The target was an ABM domain-containing protein from Lactobacillales, possibly just one domain of it. The site comprised a helical surface and a neighbouring strand and loop.

Target sequence: MIIVNAKFYIKEDKKSQFLKEIEGLISASKKDEGCLEYSLYESTDNQLEFVMIENWESQEAIEKHNTNPLLLAFAKNLSTYSSKKPVLQIAETK

Starting nanobody (VHH): EVQLVESGGRLVRTGGSLRLSCAASGRSISTFTMGWFRQAPGKEREVVAAISATGRRTWHADFVKGRFTISRDNAKNTVYLQMNSLKPEDTAVYYCAAFSVPLTTGGAEEYWGQGTQVTVSS

Backbone model:
């Protein structure tokens, strides 16, 4: 199982648009083959910081997810929402 | 940094075929998801096709299903879009894009070409 944490740092004036777009991405990603978890969390310390926690069956499932059109549309717009670059952390379970 | 340059766009007749190329320079695209997007006059840019870093996974929009095929040659640092059975509604500027995957330490990367015009006449 592969764990992906994607951290987002969002501009205050873009938060509503970010949340609206990512809702569609979450719904689509949960249907992607091999998706075990795909959930967005907001930091209790900073309402402009978020983490997407993703669990995948395999690297191949992640590779297919990377061609999801809603992910590509989200990625196309992400720089316009962001106050700084997102950070991705990947780990594999034993 | 990655520079992307599209080529191959031209005027073709309805029913014709065309192959677009996207040449990358600066860095290898072997770790990037690559996509073709298009933008017709007065419309928003839309995703046409996508291909994973290894080339083993592809996706094509329904409006090009069975007609367009994305491919890549990582040794040549190049991505292609084979366009068959072209229709007037395929007329657009076509853009190549690269998205870093995984989005590891140092932030997300995205790169875009300047576009190549495809015009399909009746």

Numbering runs sequentially along each chain, not by an antibody scheme. All structures and outcomes here were computed, and none was tested experimentally.

At the start, the binder's CDR2 lay along target E60 to P69. Binder S52 and T54 hydrogen-bonded to target E63, and binder R56 formed a salt bridge with target E60. Binder A50, R57 and W59 rested on target T67, K64 and P69, respectively. F99 in CDR3 covered target L72 and A75, while framework residues F37 and W112 met target K76.

Each step edited the incumbent, meaning the best binder design so far.

## Step 1: W59→I

For the W59→I variant, predicted binding deteriorated sharply. The CDR2 tryptophan had rested against target P69, and with isoleucine the binder could not be placed reliably. Aromatic faces pair well with proline rings, and a smaller, branched side chain probably could not supply that surface. W59 stayed.

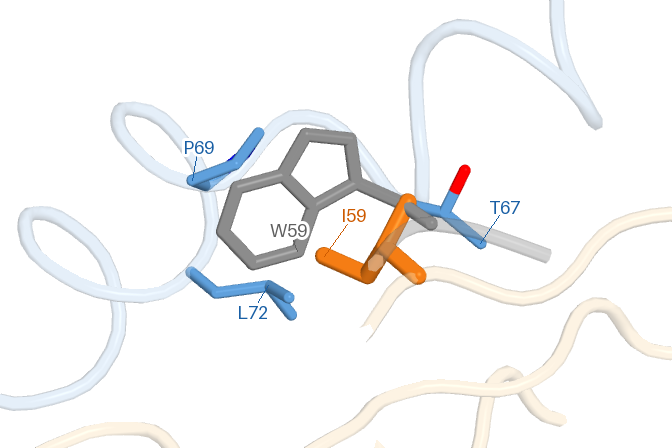
Binder W59→I, with the old side chain in gray, the new one in orange, and target T67, P69 and L72 in blue. Only one of the repeated predictions is pictured each time, with dashes for its possible hydrogen bonds; the description keeps to bonds found in a majority of the models.

## Step 2: T105→Y

Under T105→Y, the binder's modelled affinity moved downward. T105 in CDR3 had only grazed target L88, and the tyrosine variant gave no dependable binding geometry. The ring may have been hard to accommodate, but the contacts did not establish a cause. The edit was dropped.

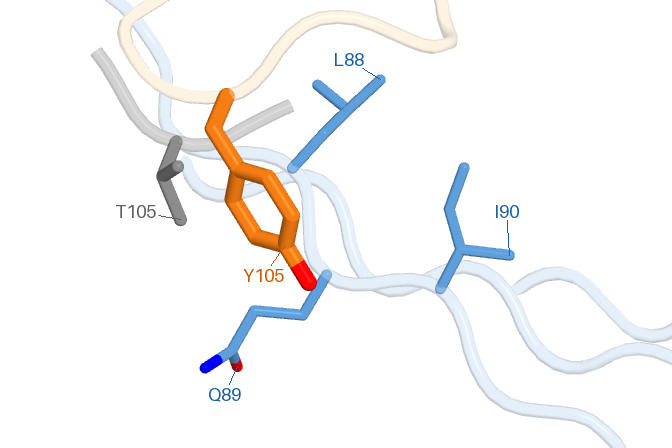
Binder T105→Y with target L88, Q89 and I90.

## Step 3: R57→Y

Here R57→Y was examined, and predicted binding was greatly enhanced. Arginine at this CDR2 position had leaned on target K64, whereas tyrosine lay against both E63 and K64. The ring plausibly covered their aliphatic portions while removing a positive charge beside the lysine. In CDR3, binder A108 also gained a main-chain hydrogen bond with target P86. This variant became the incumbent.

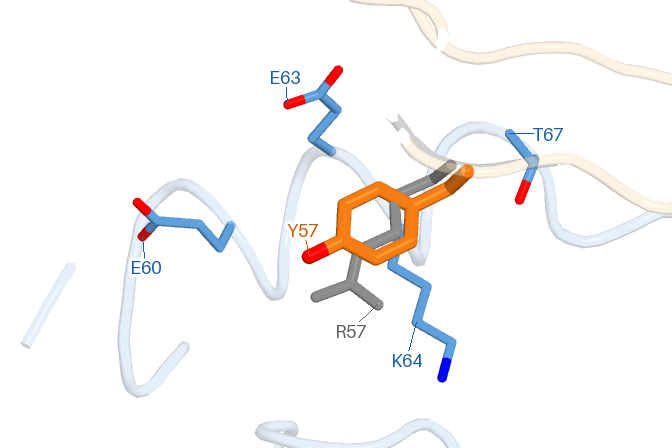
Binder R57→Y with target E60, E63, K64 and T67.

## Step 4: Y57→S

With Y57→S on the binder, computed affinity fell far below the incumbent's. Serine still touched target K64 but no longer reached E63, and binder T54 lost its backbone hydrogen bond to that glutamate. A hydroxyl on a short side chain was apparently no substitute for the ring, so Y57 remained.

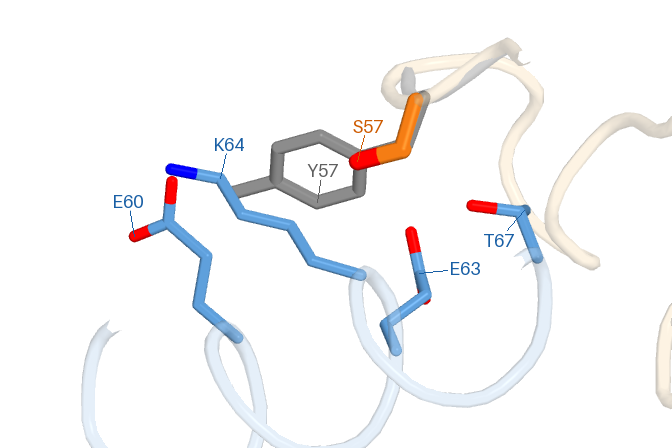
Binder Y57→S with target E60, E63, K64 and T67.

## Step 5: T54→V

For T54→V, binding to the target probably deteriorated. Threonine had hydrogen-bonded to target E63 through both side chain and backbone, while valine stayed in contact but made neither bond. The two residues are similar in shape, which pointed to the missing hydroxyl. New contacts from binder Y57 to target E60, including a hydrogen bond, did not compensate, and T54 was kept.

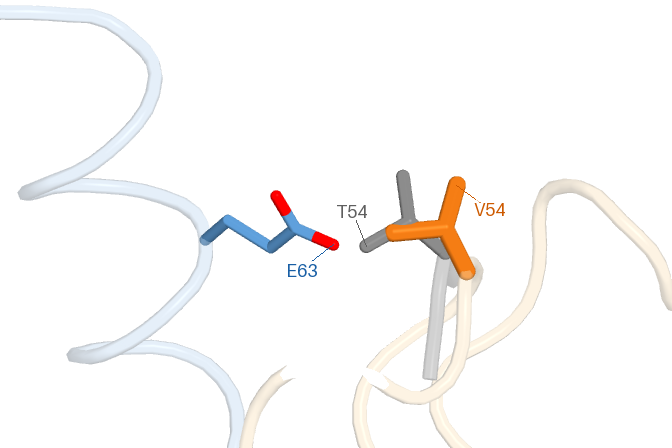
Binder T54→V beside target E63.

## Step 6: Y57→F

Under Y57→F, predicted affinity hardly moved. Phenylalanine preserved the packing against target E63 and K64 and also reached E60, against which binder R56 now packed too. Together with the arginine and serine results, this suggested that the aromatic ring mattered and its hydroxyl was dispensable. The incumbent retained tyrosine.

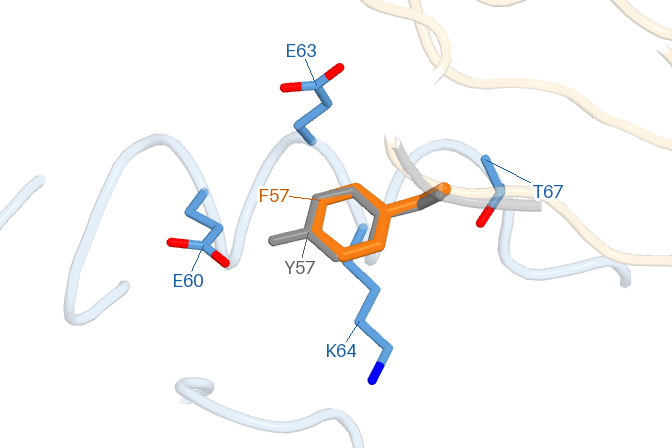
Binder Y57→F with target E60, E63, K64 and T67.

## Step 7: F99→L

Next came F99→L, which diminished modelled binding. The CDR3 phenylalanine had spanned target L72 and A75, but leucine reached only A75. Framework residue V47 picked up contact with target L72 without making up the difference. This hydrophobic patch seemed to suit the longer, flatter side chain, and F99 stayed.

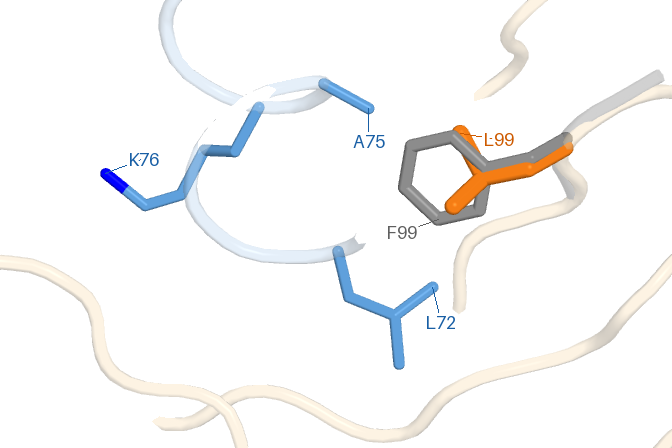
Binder F99→L with target L72, A75 and K76.

## Step 8: T33→L

With T33→L in CDR1, expected affinity decreased steeply relative to the incumbent. Threonine had touched target N66, and leucine added T67 and L72. CDR3 also made new contacts with target L71, L72 and F74. However, binder F37, V47 and A50 came away from target K76, P69 and T67, respectively. Leucine may have gained local packing at the cost of the wider fit, and it was not kept.

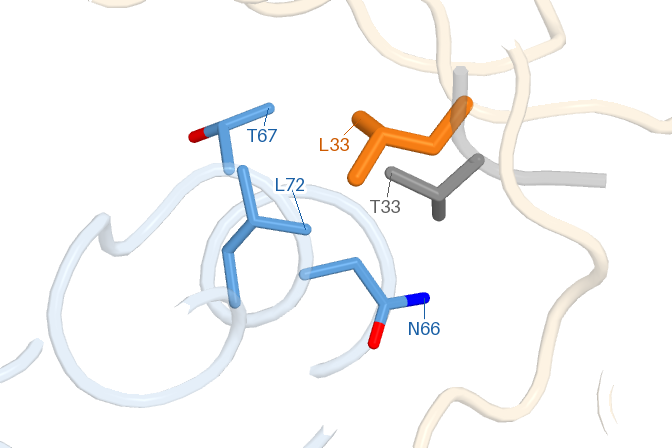
Binder T33→L with target N66, T67 and L72.

## Step 9: S52→N

For the S52→N variant, predicted binding deteriorated badly. Serine had hydrogen-bonded to target E63, whereas asparagine merely brushed E63 and T67. The binder shifted, and its T54 lost both hydrogen bonding and packing with target E63. Although asparagine can donate hydrogen bonds, it was probably too long for this arrangement. S52 remained.

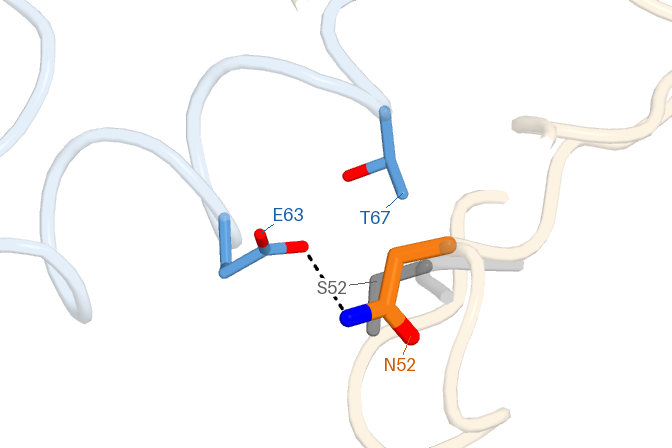
Binder S52→N with target E63 and T67.

## Step 10: L103→S

Under L103→S, computed affinity moved upward. The CDR3 leucine had made no consistent target contact, while serine formed a backbone-to-backbone hydrogen bond with I90 in the target's strand. Since that bond did not involve the side chain, shedding a bulky hydrophobic group may simply have let the loop settle. The new incumbent carried Y57 and S103.

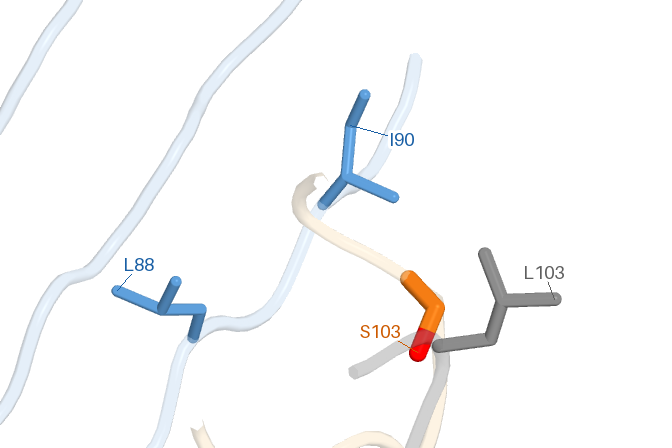
Binder L103→S with target L88 and I90.

## Step 11: G107→E

When G107→E was examined, predicted binding was enhanced. Glycine at this CDR3 position had only skimmed target P86, whereas glutamate lay against target K85. The added surface and opposite charges could both have helped, although no salt bridge was seen. E107 joined Y57 and S103 in the incumbent.

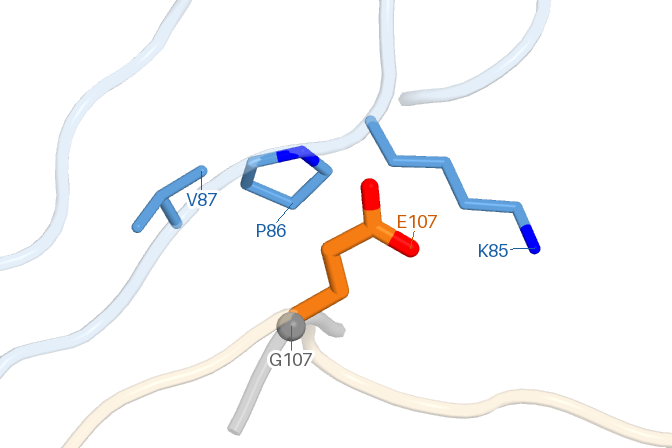
Binder G107→E with target K85, P86 and V87.

## Step 12: T54→S

With T54→S on the binder, modelled affinity roughly matched the incumbent's. Serine gave up threonine's packing against target E63 but preserved the side-chain and backbone hydrogen bonds. Valine had done the reverse and fared worse, so the hydroxyl appeared to matter more than the methyl group. The incumbent was unchanged.

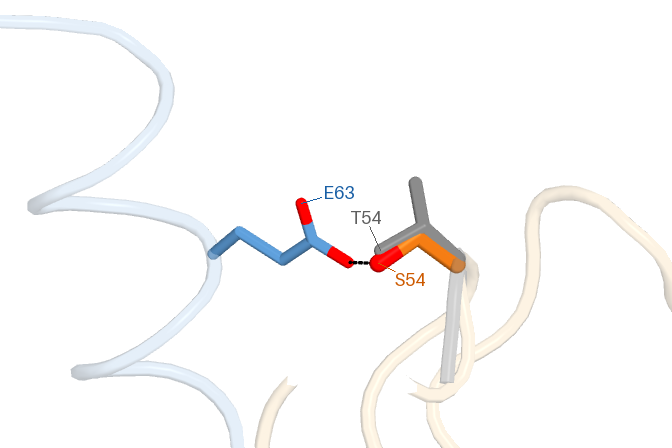
Binder T54→S beside target E63.

## Step 13: S52→H

For S52→H, binding was predicted to deteriorate severely. Histidine touched target E63 and N66, but the hydrogen bonds from binder positions 52 and 54 to E63 vanished, and binder T33 left target N66. Gains elsewhere, including a salt bridge from binder R56 to target E63, did not rescue it. As with asparagine, a larger residue seemed to disrupt the network, so S52 stayed.

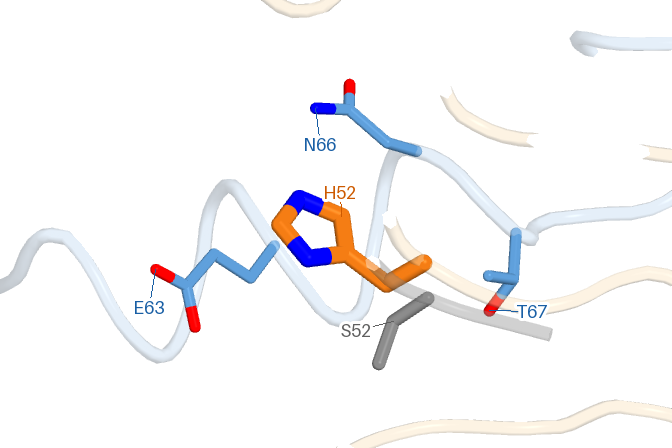
Binder S52→H with target E63, N66 and T67.

## Step 14: T33→H

Under T33→H, expected affinity stayed about level. Histidine, like threonine, rested on target N66. Binder V47 traded target P69 for L72 and A73, and binder A50 gained target L72. Size alone therefore could not explain the leucine result, which may have reflected shape or polarity. The incumbent kept T33.

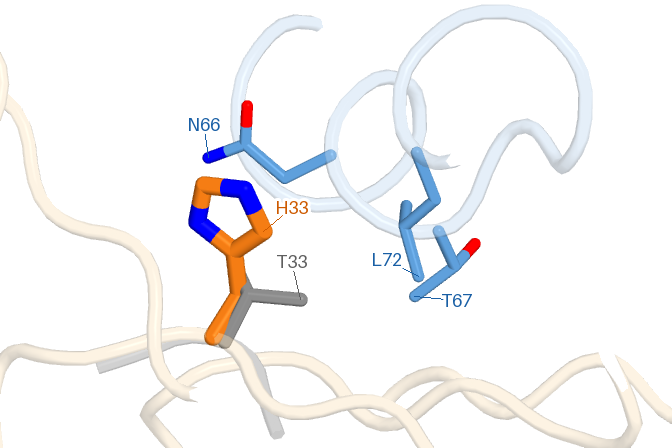
Binder T33→H with target N66, T67 and L72.

## Step 15: V101→I

Here V101→I was tried, and computed binding was essentially unaffected. Both versions of this CDR3 residue sat against L88 and I90 on the target's strand. Valine presumably covered that hydrophobic surface well enough that another carbon added little, and it was retained.

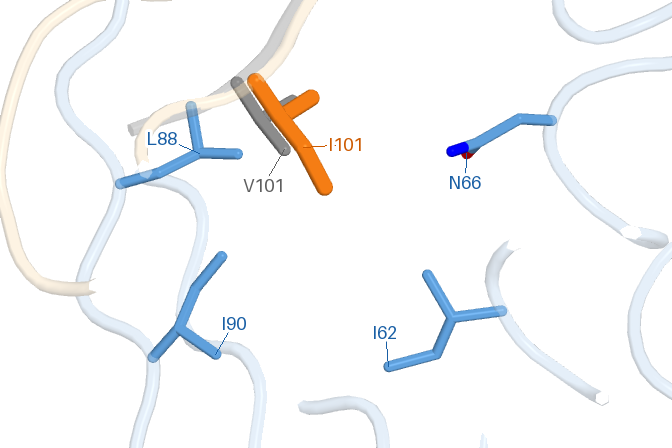
Binder V101→I with target I62, N66, L88 and I90.

## Step 16: T104→S

With T104→S in CDR3, predicted affinity was close to the incumbent's. Either residue hydrogen-bonded through its main chain to that of target I90, an interaction unlikely to need threonine's methyl group. The edit was not carried forward.

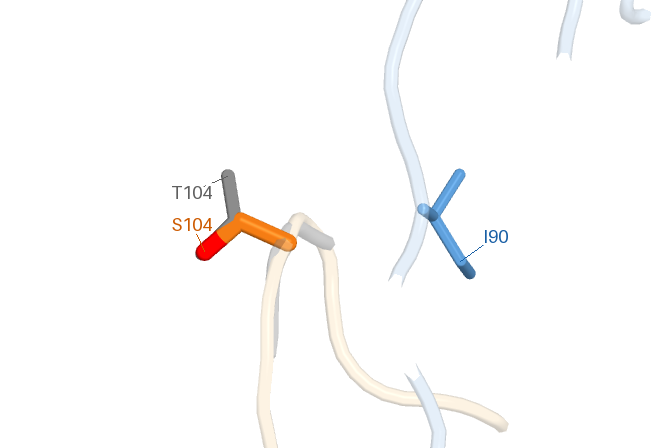
Binder T104→S beside target I90.

## Step 17: E110→L

For the E110→L variant, binding probably persisted much as before. The CDR3 glutamate had made only glancing contact with target A75 and K76, while leucine settled onto A75. Meanwhile, binder R56 lost its salt bridge to target E60, and binder F99 lost target L72. The gain and losses may have cancelled out, and E110 stayed.

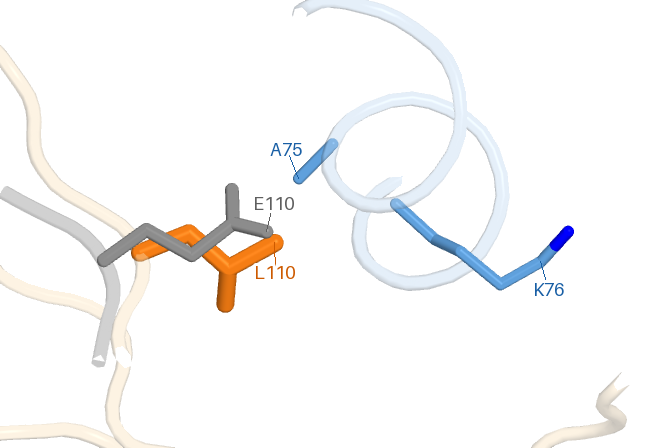
Binder E110→L with target A75 and K76.

## Step 18: S103→R

Under S103→R, modelled affinity scarcely changed. In this incumbent, serine only brushed target I90, and arginine did the same. The salt bridge from binder R56 to target E60 disappeared without evident cost. Tolerance of arginine suggested that step 10 had owed more to replacing leucine with something polar than to serine's small size. S103 was kept.

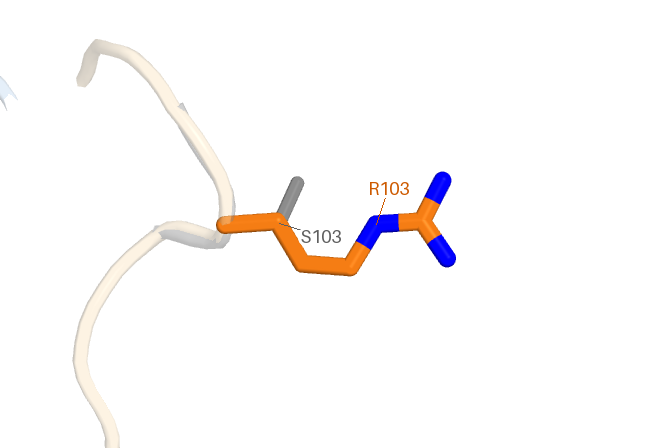
Binder S103→R, with no target residue near enough to be drawn.

## The best design and what the target favored

The best design combined R57→Y, L103→S and G107→E, and was predicted to bind far better than the start.

Final sequence: EVQLVESGGRLVRTGGSLRLSCAASGRSISTFTMGWFRQAPGKEREVVAAISATGRYTWHADFVKGRFTISRDNAKNTVYLQMNSLKPEDTAVYYCAAFSVPSTTGEAEEYWGQGTQVTVSS

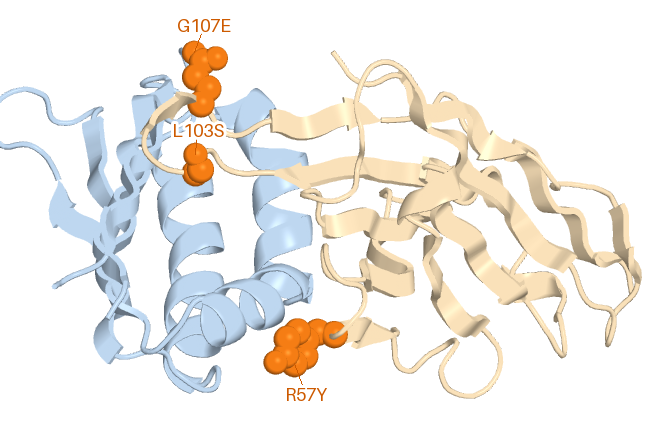
The whole final complex, with the target in pale blue, the binder in pale orange and side chains that differ from the start as orange spheres.

On the helical surface, the predictions favored small hydrogen-bond donors around target E63: serine at binder position 52, and threonine or serine at 54. They also favored aromatic binder residues, with tyrosine or phenylalanine at 57 over target E63 and K64, tryptophan at 59 on target P69, and phenylalanine at 99 across target L72 and A75. Framework residues F37, R45 and W112 met target K76, though they were never varied.

Along the strand and loop, the favored design paired backbones, with binder T104, G106 and A108 bonded to target I90, L88 and P86, respectively. Here the predictions supported a binder with valine or isoleucine at 101, a polar residue at 103, and glutamate at 107 beside target K85.

The binder edits they disfavored were enlarging 52, removing the hydroxyl at 54, giving up the rings at 57, 59 or 99, and placing leucine at 33 or tyrosine at 105. Extra contacts did not improve predicted binding when they came at the expense of the hydrogen bonds to target E63 or the wider fit on the helices.